# Nanobody replacements against a bacterial mobile element protein

The target is a mobile element protein from bacteria.

Target sequence: MRDDHQGAKRDIQLELKALRLNGMAAAWAELKAQGGDSTLNSSRWLIEHLLQAEDVDRVMRSIAHQIVGAD

Starting nanobody, numbered sequentially along the chain: QVQLVESGGGLAKPGGSLRLSCVATGTILSLNTTGWYRQAPGKDRELVAEITSSGKINYADSVKGRFTISRDDAKNAVYLQMSDLKSEDTAVYYCNINRVIRRIGSESEIDYWGQGTRVTVSS

Computed backbone of the complex, before any changes:
Amino acid sequence: MRDDHQGAKRDIQLELKALRLNGMAAAWAELKAQGGDSTLNSSRWLIEHLLQAEDVDRVMRSIAHQIVGAD
Amino acid sequence: QVQLVESGGGLAKPGGSLRLSCVATGTILSLNTTGWYRQAPGKDRELVAEITSSGKINYADSVKGRFTISRDDAKNAVYLQMSDLKSEDTAVYYCNINRVIRRIGSESEIDYWGQGTRVTVSS
Repeated sequence: MRDDHQGAKRDIQLELKALRLNGMAAAWAELKAQGGDSTLNSSRWLIEHLLQAEDVDRVMRSIAHQIVGAD
Repeated sequence: QVQLVESGGGLAKPGGSLRLSCVATGTILSLNTTGWYRQAPGKDRELVAEITSSGKINYADSVKGRFTISRDDAKNAVYLQMSDLKSEDTAVYYCNINRVIRRIGSESEIDYWGQGTRVTVSS
């Protein structure tokens, strides 16, 4: 059986919530409910890229704070 | 601001069980390799269990068959179910995020750690 990666398609709403971007998570859910799936699917790669960049930045900043606090 | 909040540590008897939890805020656990390391007194910190972004799981040989790692994406949490505990499992257990960053001609890793939760296994 090929690895289907049931989570291979990222759950954008959960990722937005994990980053505490609740307004964006709500907006994403509203766009899906309005039947914009085709448009949302074509732009998923861009949203995923931006979310991954933000996640990396948050971790890097948190590491910097730990180093400074460790004095 | 990224926070990793560990819980579930404590005192256990040999053969007992404990479940460690790590809840993350401000970061997306499923995009990273996440897991558990431990450090016993006088020893180096060592990998216990990890789960990759694609869901691949790795265990240290010393815990295979006794410990189970899992991740709950909806709760943004990673868990370590510890069973058949032994005195050598006594350590501080740390939740960890590992991210590989690739640049042209190089590859680097970053690690972010929780503050740790103590597990003590004694008679």

All structures and binding changes here come from computational predictions of each variant's interface, not from measurements.

## Trial 1: L31F and I110Y

Combining L31F in CDR1 with I110Y in CDR3 is predicted to impair binding severely. In the parent, meaning the best design so far, L31 rests against target R10 and Q52, while I110 covers target V59, M60 and I63. The variant has no reliable placement on the target. The aromatic rings may be too bulky for these sites, but either one could be responsible.

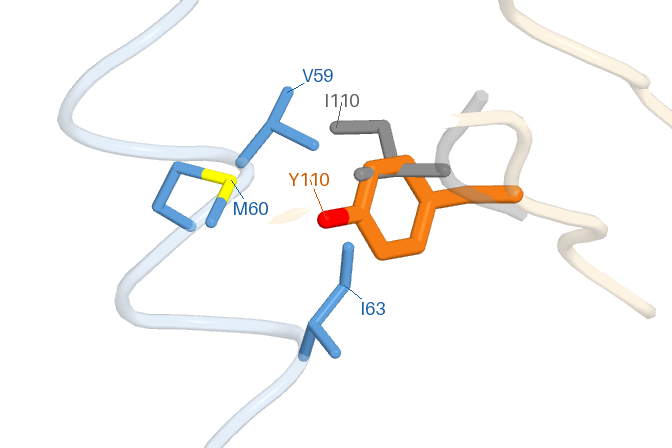
I110Y beside target V59, M60 and I63, with the old side chain gray, the new one orange and target residues blue. Here and below, any dashes link polar atoms that lie close in one sampled model; the description keeps to bonds found in a majority of the models.

## Trial 2: G26Y and L31Y

The CDR1 replacements G26Y and L31Y are also predicted to impair binding greatly. The parent's G26 forms a backbone-to-backbone hydrogen bond with target A18. Glycine allows conformations that tyrosine adopts poorly, so the loop may be distorted, or the ring at binder position 31 may crowd its site. The modelled complex is too uncertain to tell.

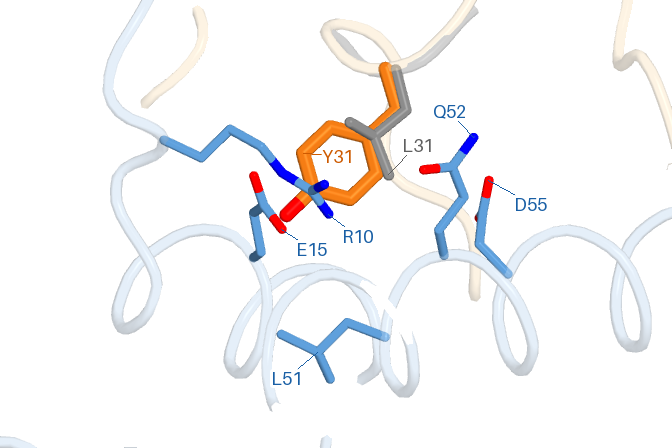
L31Y overlaid on the parent's pose, near target R10, E15, Q52 and D55.

## Trial 3: T27I, L31I and I110L

With T27I, L31I and I110L, predicted binding is much impaired, and no dependable pose emerges. The nanobody's T27 hydrogen-bonds to target D55, and isoleucine has no hydroxyl to offer that carboxylate. This is a plausible cause, though the other replacements alter the branching of side chains that also lie against the target.

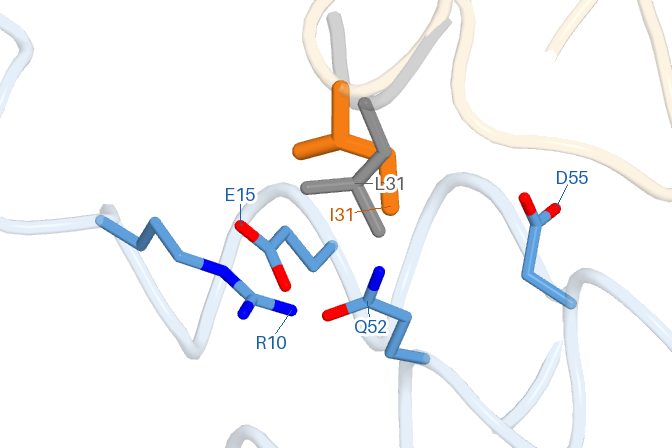
L31I superimposed on the parent's pose, with target R10, E15, Q52 and D55.

## Trial 4: I101S and Y112D

I101S and Y112D, both in CDR3, are predicted to impair binding sharply. The parent's I101 only grazes target V56 and M60, whereas its Y112 lies across target S62, I63 and Q66. Aspartate would put a charge beside a partly nonpolar helix face, which is usually costly. That remains an inference, since the variant cannot be placed with confidence.

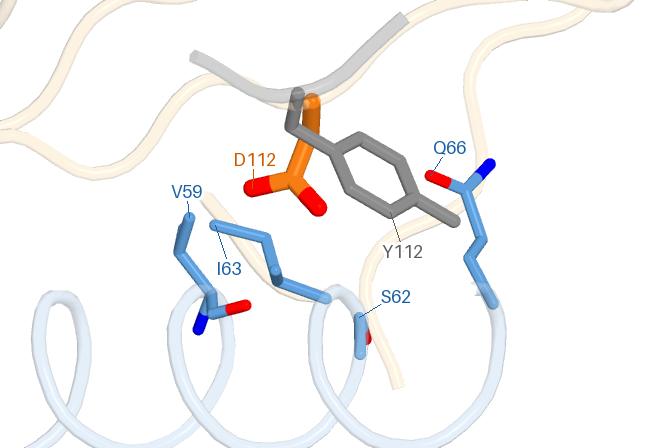
Y112D laid onto the parent's pose, beside target V59, S62, I63 and Q66.

## Trial 5: L31P, R99Q and D111E

A large impairment of binding is predicted for L31P, R99Q and D111E. In the parent's CDR3, R99 forms a salt bridge with target D55 and leans on target V56, while D111 just brushes target I63. Glutamine removes the bridge's positive charge, and proline restricts the CDR1 backbone. Either could explain why the binding mode becomes uncertain.

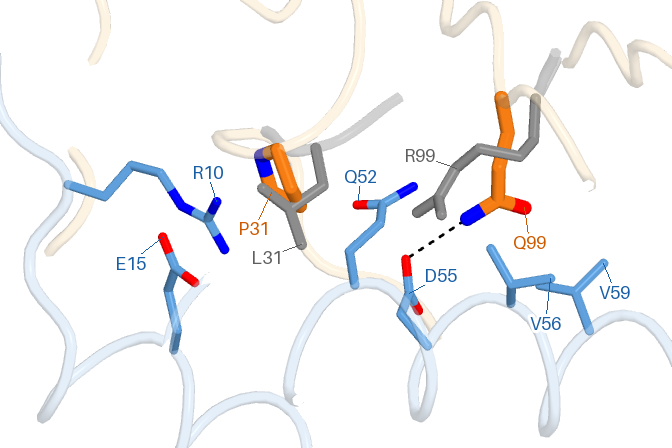
L31P and R99Q with target R10, Q52, D55 and V56.

## Trial 6: I110V and Y112V

Together, I110V and Y112V are predicted to improve binding. The nanobody's V110 keeps target V59 and I63 but gives up M60, and its V112 retains only target S62. Framework residue V2 also loses its packing against target V59 and its backbone hydrogen bond to target S62. These losses do not explain the gain, and neither replacement can be credited alone. Both carry forward into the new parent.

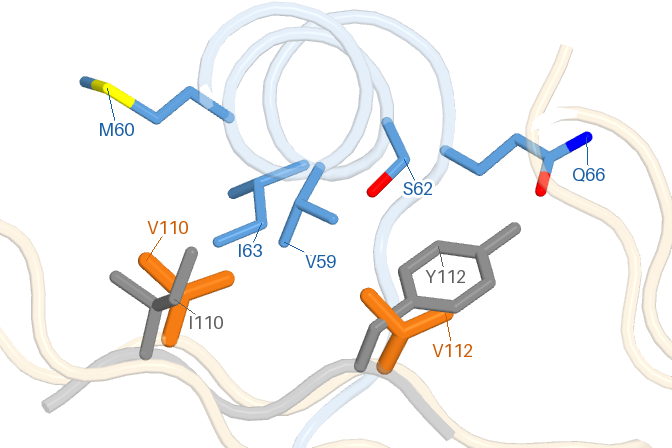
Y112V and I110V against target V59, M60, S62, I63 and Q66.

## Trial 7: R99I, I101W and V112I

Relative to the new parent, R99I, I101W and V112I are predicted to impair binding. I99 trades the salt bridge with target D55 for nonpolar contact with target V59. W101 reaches target V56 as well as M60, while I112 leaves target S62 and only skims V59 and I63.

The nanobody also shifts. Its Q1 gains hydrogen bonds to target S62 and Q66, but its V2 comes off target R58 and S62, and its G26 loses the bond to target A18. The new contacts apparently do not repay the lost ones.

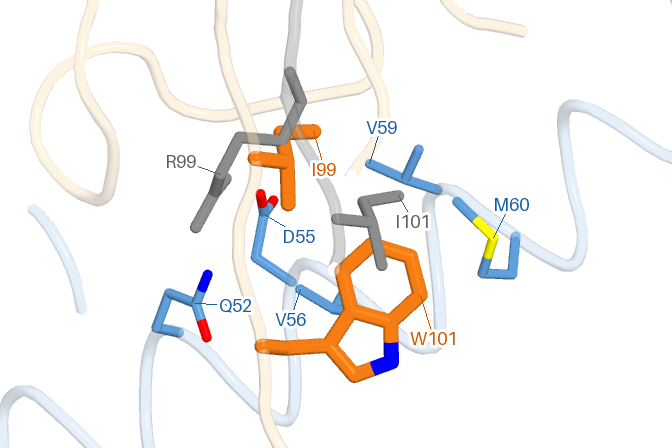
R99I and I101W near target D55, V56, V59 and M60.

## Trial 8: L29I, D111Y and V112Y

L29I, D111Y and V112Y are predicted to impair binding heavily. Binder position 29, in CDR1, has no stable contact before or after, and Y111 lightly touches target I63 and Q66. The restored Y112 again covers target S62, I63 and Q66. The nanobody's V2 regains its bond to target S62, though V110 loses target V59. Little in these contacts accounts for so large a drop.

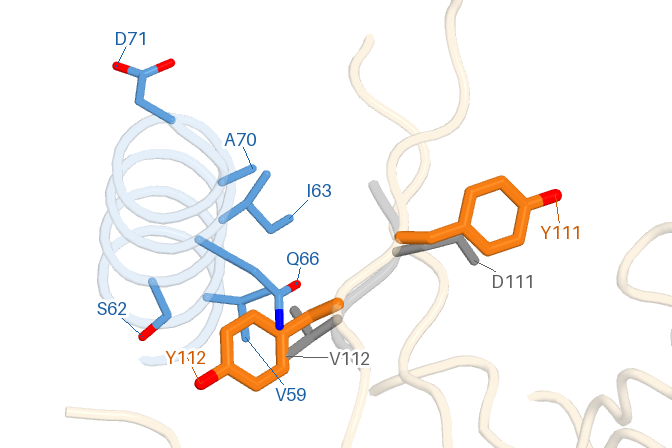
V112Y and D111Y alongside target S62, I63, Q66 and A70.

## Trial 9: T27I, I28D and V110Y

Predicted binding is severely impaired by T27I, I28D and V110Y, with no trustworthy pose. The parent's I28 nestles against target E15, L19 and D55, and its backbone hydrogen-bonds to that same D55. An aspartate here would bring negative charge into an already acidic site. Losing the T27 hydroxyl and enlarging V110 may add to the cost.

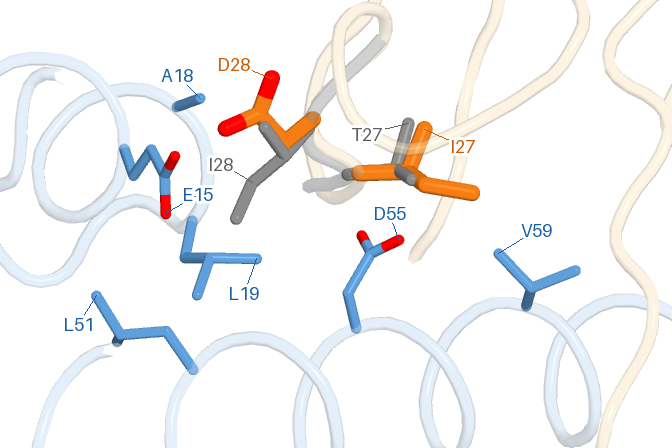
I28D and T27I overlaid on the parent's pose, among target E15, A18, L19 and D55.

## Trial 10: I28L, R99G and I101T

The set I28L, R99G and I101T is predicted to impair binding substantially. Leucine reshapes the side chain facing target L19, glycine cannot bridge to target D55, and threonine offers less nonpolar surface to target M60. All are reasonable suspects, and the variant's placement is too doubtful to separate them.

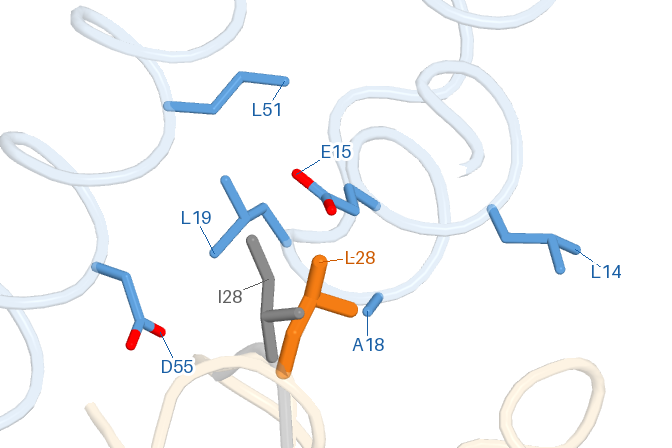
I28L superimposed on the parent's pose, with target L14, E15, L19, L51 and D55.

## Trial 11: L29I and V112Y

Pairing L29I with V112Y is predicted to impair binding. As in trial 8, I29 makes no lasting contact, Y112 spreads from target S62 onto I63 and Q66, and binder V2 recovers its backbone bond. V110 exchanges target V59 for M60. The contacts give no clear reason for the loss, though L29I might act through the shape of CDR1. Trial 8 differs only by D111Y and fares worse, so that replacement appears unhelpful in this background.

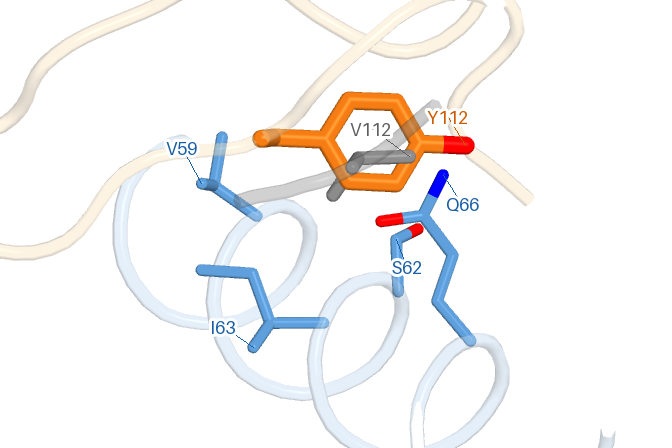
V112Y next to target V59, S62, I63 and Q66.

## Trial 12: T33P and V112Y

For T33P with V112Y, the prediction is strongly impaired binding and an unresolved pose. The parent's T33 has no consistent contact with the target, but it adjoins N32, which hydrogen-bonds to target D55. Tyrosine at binder position 112 fits well-defined complexes in other variants, so a proline distorting CDR1 seems the likelier cause.

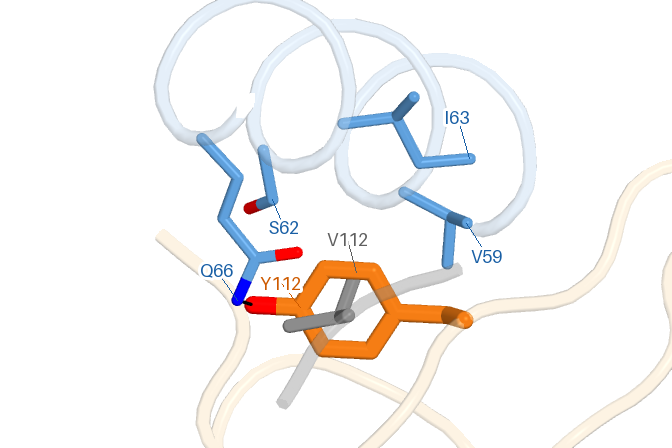
V112Y with target residues V59, S62, I63 and Q66.

## Trial 13: I101V and R103S

I101V and R103S leave predicted binding essentially unchanged. The shorter V101 still sits against target M60. S103 gives up the arginine's faint touch on that methionine, while binder V110 gains contact with it. This part of CDR3 seems to tolerate trimming, perhaps because the methionine stays covered. The parent is kept.

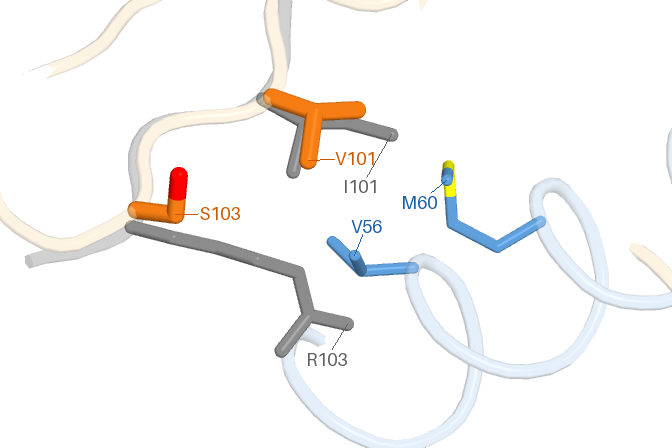
I101V and R103S near target V56 and M60.

## Trial 14: I28L and I101S

Introducing I28L and I101S is predicted to impair binding greatly, leaving no credible pose. As in trial 10, the side chain facing target E15 and L19 changes shape while the one facing target M60 turns polar. The first site may need isoleucine's branching, the second may need a nonpolar partner, or both may be true.

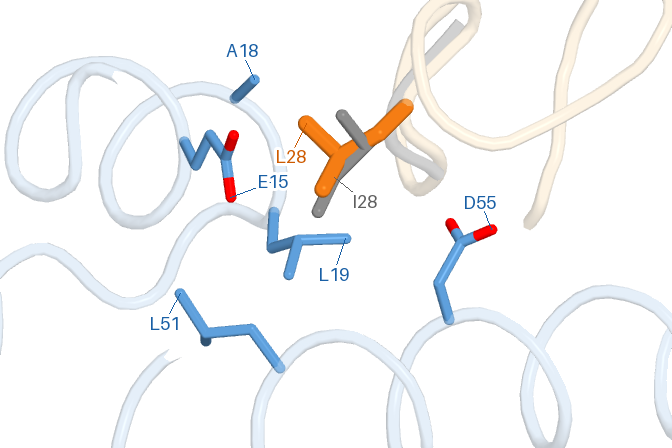
I28L among target E15, A18, L19, L51 and D55.

## Trial 15: L31Q and R99Y

L31Q and R99Y are predicted to impair binding by a wide margin. Where leucine rested on target R10 and Q52, Q31 packs against and hydrogen-bonds to target R10 and E15, and adds a backbone hydrogen bond to target H5. Y99 meets target V59 in place of the salt bridge to D55, the nanobody shifts, and its V110 loses target V59. Exposed hydrogen bonds compete with water, so the new ones may be worth less than what is given up.

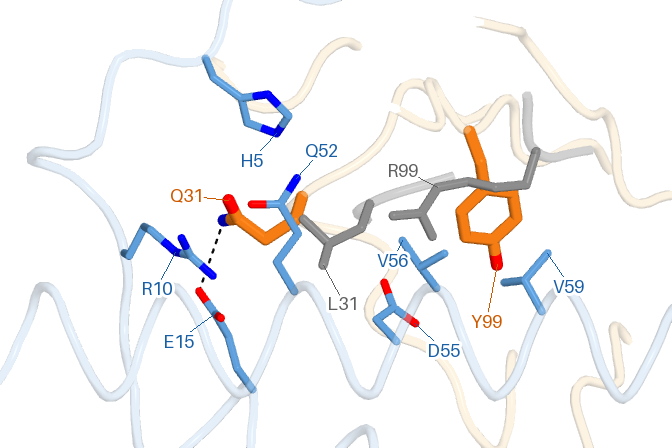
L31Q and R99Y with target H5, R10, E15, D55 and V59.

## Trial 16: I28Q, N32I and D111E

Binding is predicted to be badly impaired by I28Q, N32I and D111E. Glutamine puts a polar amide against target L19, and isoleucine cannot reproduce an asparagine side chain's hydrogen bond to target D55. D111E keeps its charge at the edge of the interface and looks milder, although there is no reliable complex to check this against.

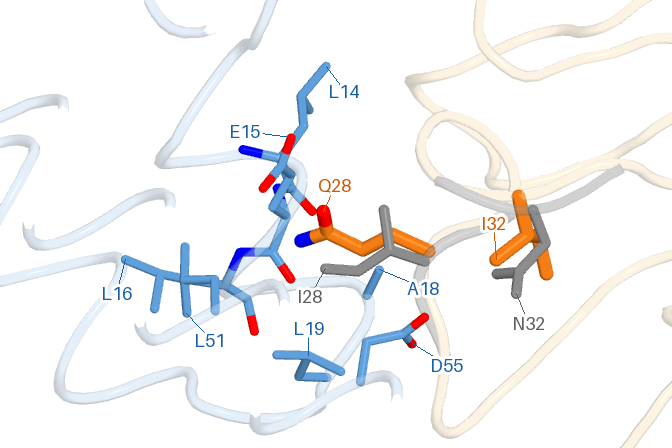
I28Q and N32I laid onto the parent's pose, near target E15, L19, L51 and D55.

## Trial 17: L31D, R103M and V110I

L31D, R103M and V110I bring a steep predicted impairment of binding, and the pose becomes uncertain. V110I restores the starting residue and R103 only grazes target M60, so suspicion falls on L31D. Aspartate might pair with target R10, but it sacrifices leucine's nonpolar surface and would lie near target E15 and D55.

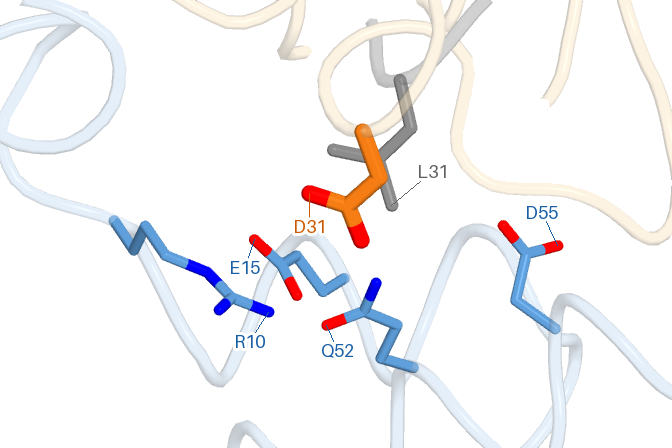
L31D beside target R10, E15, Q52 and D55.

## Trial 18: N98G, D111Y and V112Y

The CDR3 replacements N98G, D111Y and V112Y are predicted to improve binding, and all carry forward. Binder position 98 has no persistent target contact as either residue. Y111 brushes target I63 and Q66, and Y112 extends from target S62 onto I63 and Q66. Nearby, R99 gives up its salt bridge to target D55 and settles against target V59. V110 moves from target V59 to M60, and framework W113 gains packing against target Q66.

The same tyrosines appear in trial 8, with L29I in place of N98G. Glycine may let CDR3 settle more comfortably, but keeping L29 could also matter, and no variant isolates N98G.

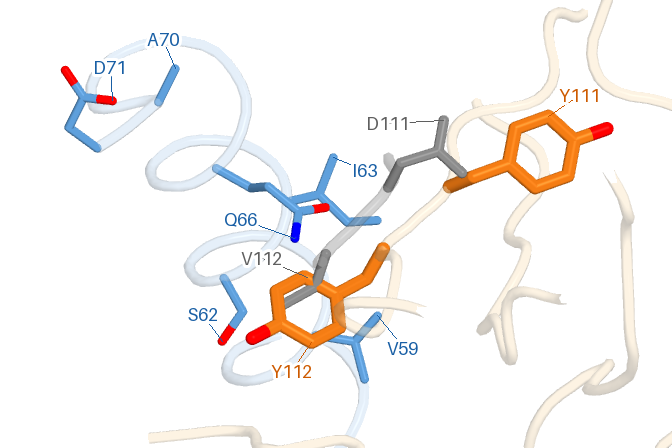
V112Y and D111Y alongside target V59, S62, I63 and Q66.

## Trial 19: L31I, T34L and T52I

On this parent, L31I, T34L and T52I are predicted to impair binding severely, with no dependable placement. Neither T34 in CDR1 nor T52 in CDR2 holds a steady contact with the target, so any effect of theirs is probably indirect. L31I changes the shape presented to target R10 and Q52, as in trial 3, but again its share is unknown.

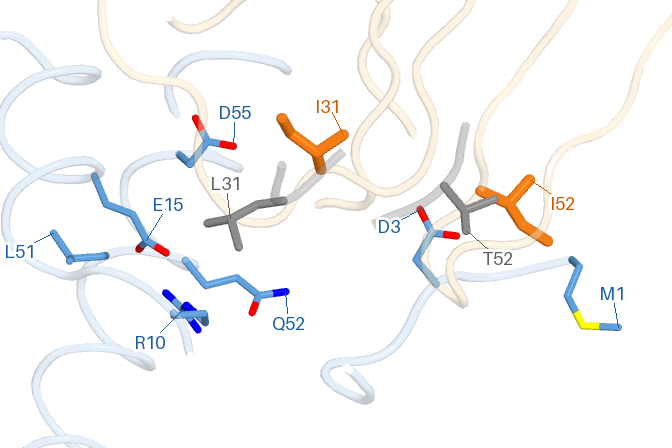
L31I and T52I overlaid on the parent's pose, with target R10, E15, Q52 and D55.

## The final design and what the predictions favor

The best design is that of trial 18, whose predicted binding is far better than at the start and whose interface is confidently modelled. Its net replacements are N98G, I110V and D111Y, since position 112 has returned to tyrosine.

Final sequence: QVQLVESGGGLAKPGGSLRLSCVATGTILSLNTTGWYRQAPGKDRELVAEITSSGKINYADSVKGRFTISRDDAKNAVYLQMSDLKSEDTAVYYCNIGRVIRRIGSESEVYYWGQGTRVTVSS

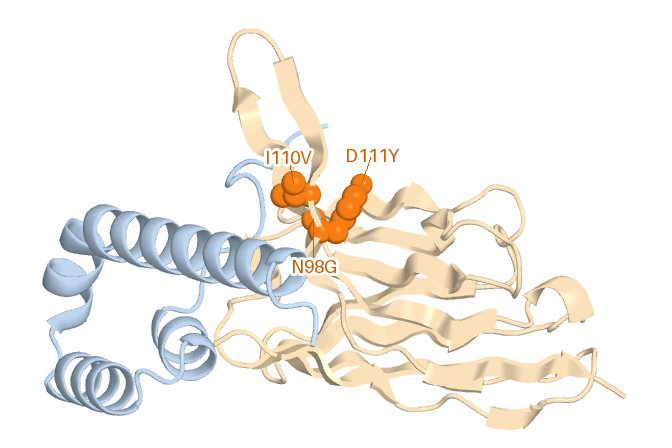
The final complex, with the target pale blue, the nanobody pale orange and side chains that differ from the start as orange spheres.

The predictions favor leaving CDR1 intact. That means glycine at 26 for backbone bonds to target A18 and R58, and small hydrogen-bonding side chains, T27 and N32, for target D55. It also means aliphatic residues at 28 and 31: isoleucine against target E15 and L19, and leucine against target R10 and Q52. Every variant that alters this loop has weaker predicted binding, although each carries more than one replacement.

Along the target helix bearing V59, M60 and I63, the predictions favor modest nonpolar side chains in CDR3: I97, isoleucine or valine at 101, and valine at 110. Arginine is favored at 99, though in the final design it packs against the helix without its salt bridge. Position 112 can be valine or tyrosine depending on its neighbors, and the Y111 and Y112 pair is favored in the design that also has G98. The framework completes the interface, with V2 on target R58 and S62, T25 on target R20, and W113 on target Q66.

The predictions disfavor combinations that put prolines, aromatic rings or acids into CDR1, remove the hydrogen-bond partners of target D55, or replace binder R99. The same holds for those with serine or threonine at binder position 101, tyrosine at 110 or aspartate at 112. Extra contact alone is a poor guide here, as predicted binding can improve when side chains shrink and fall when new hydrogen bonds appear.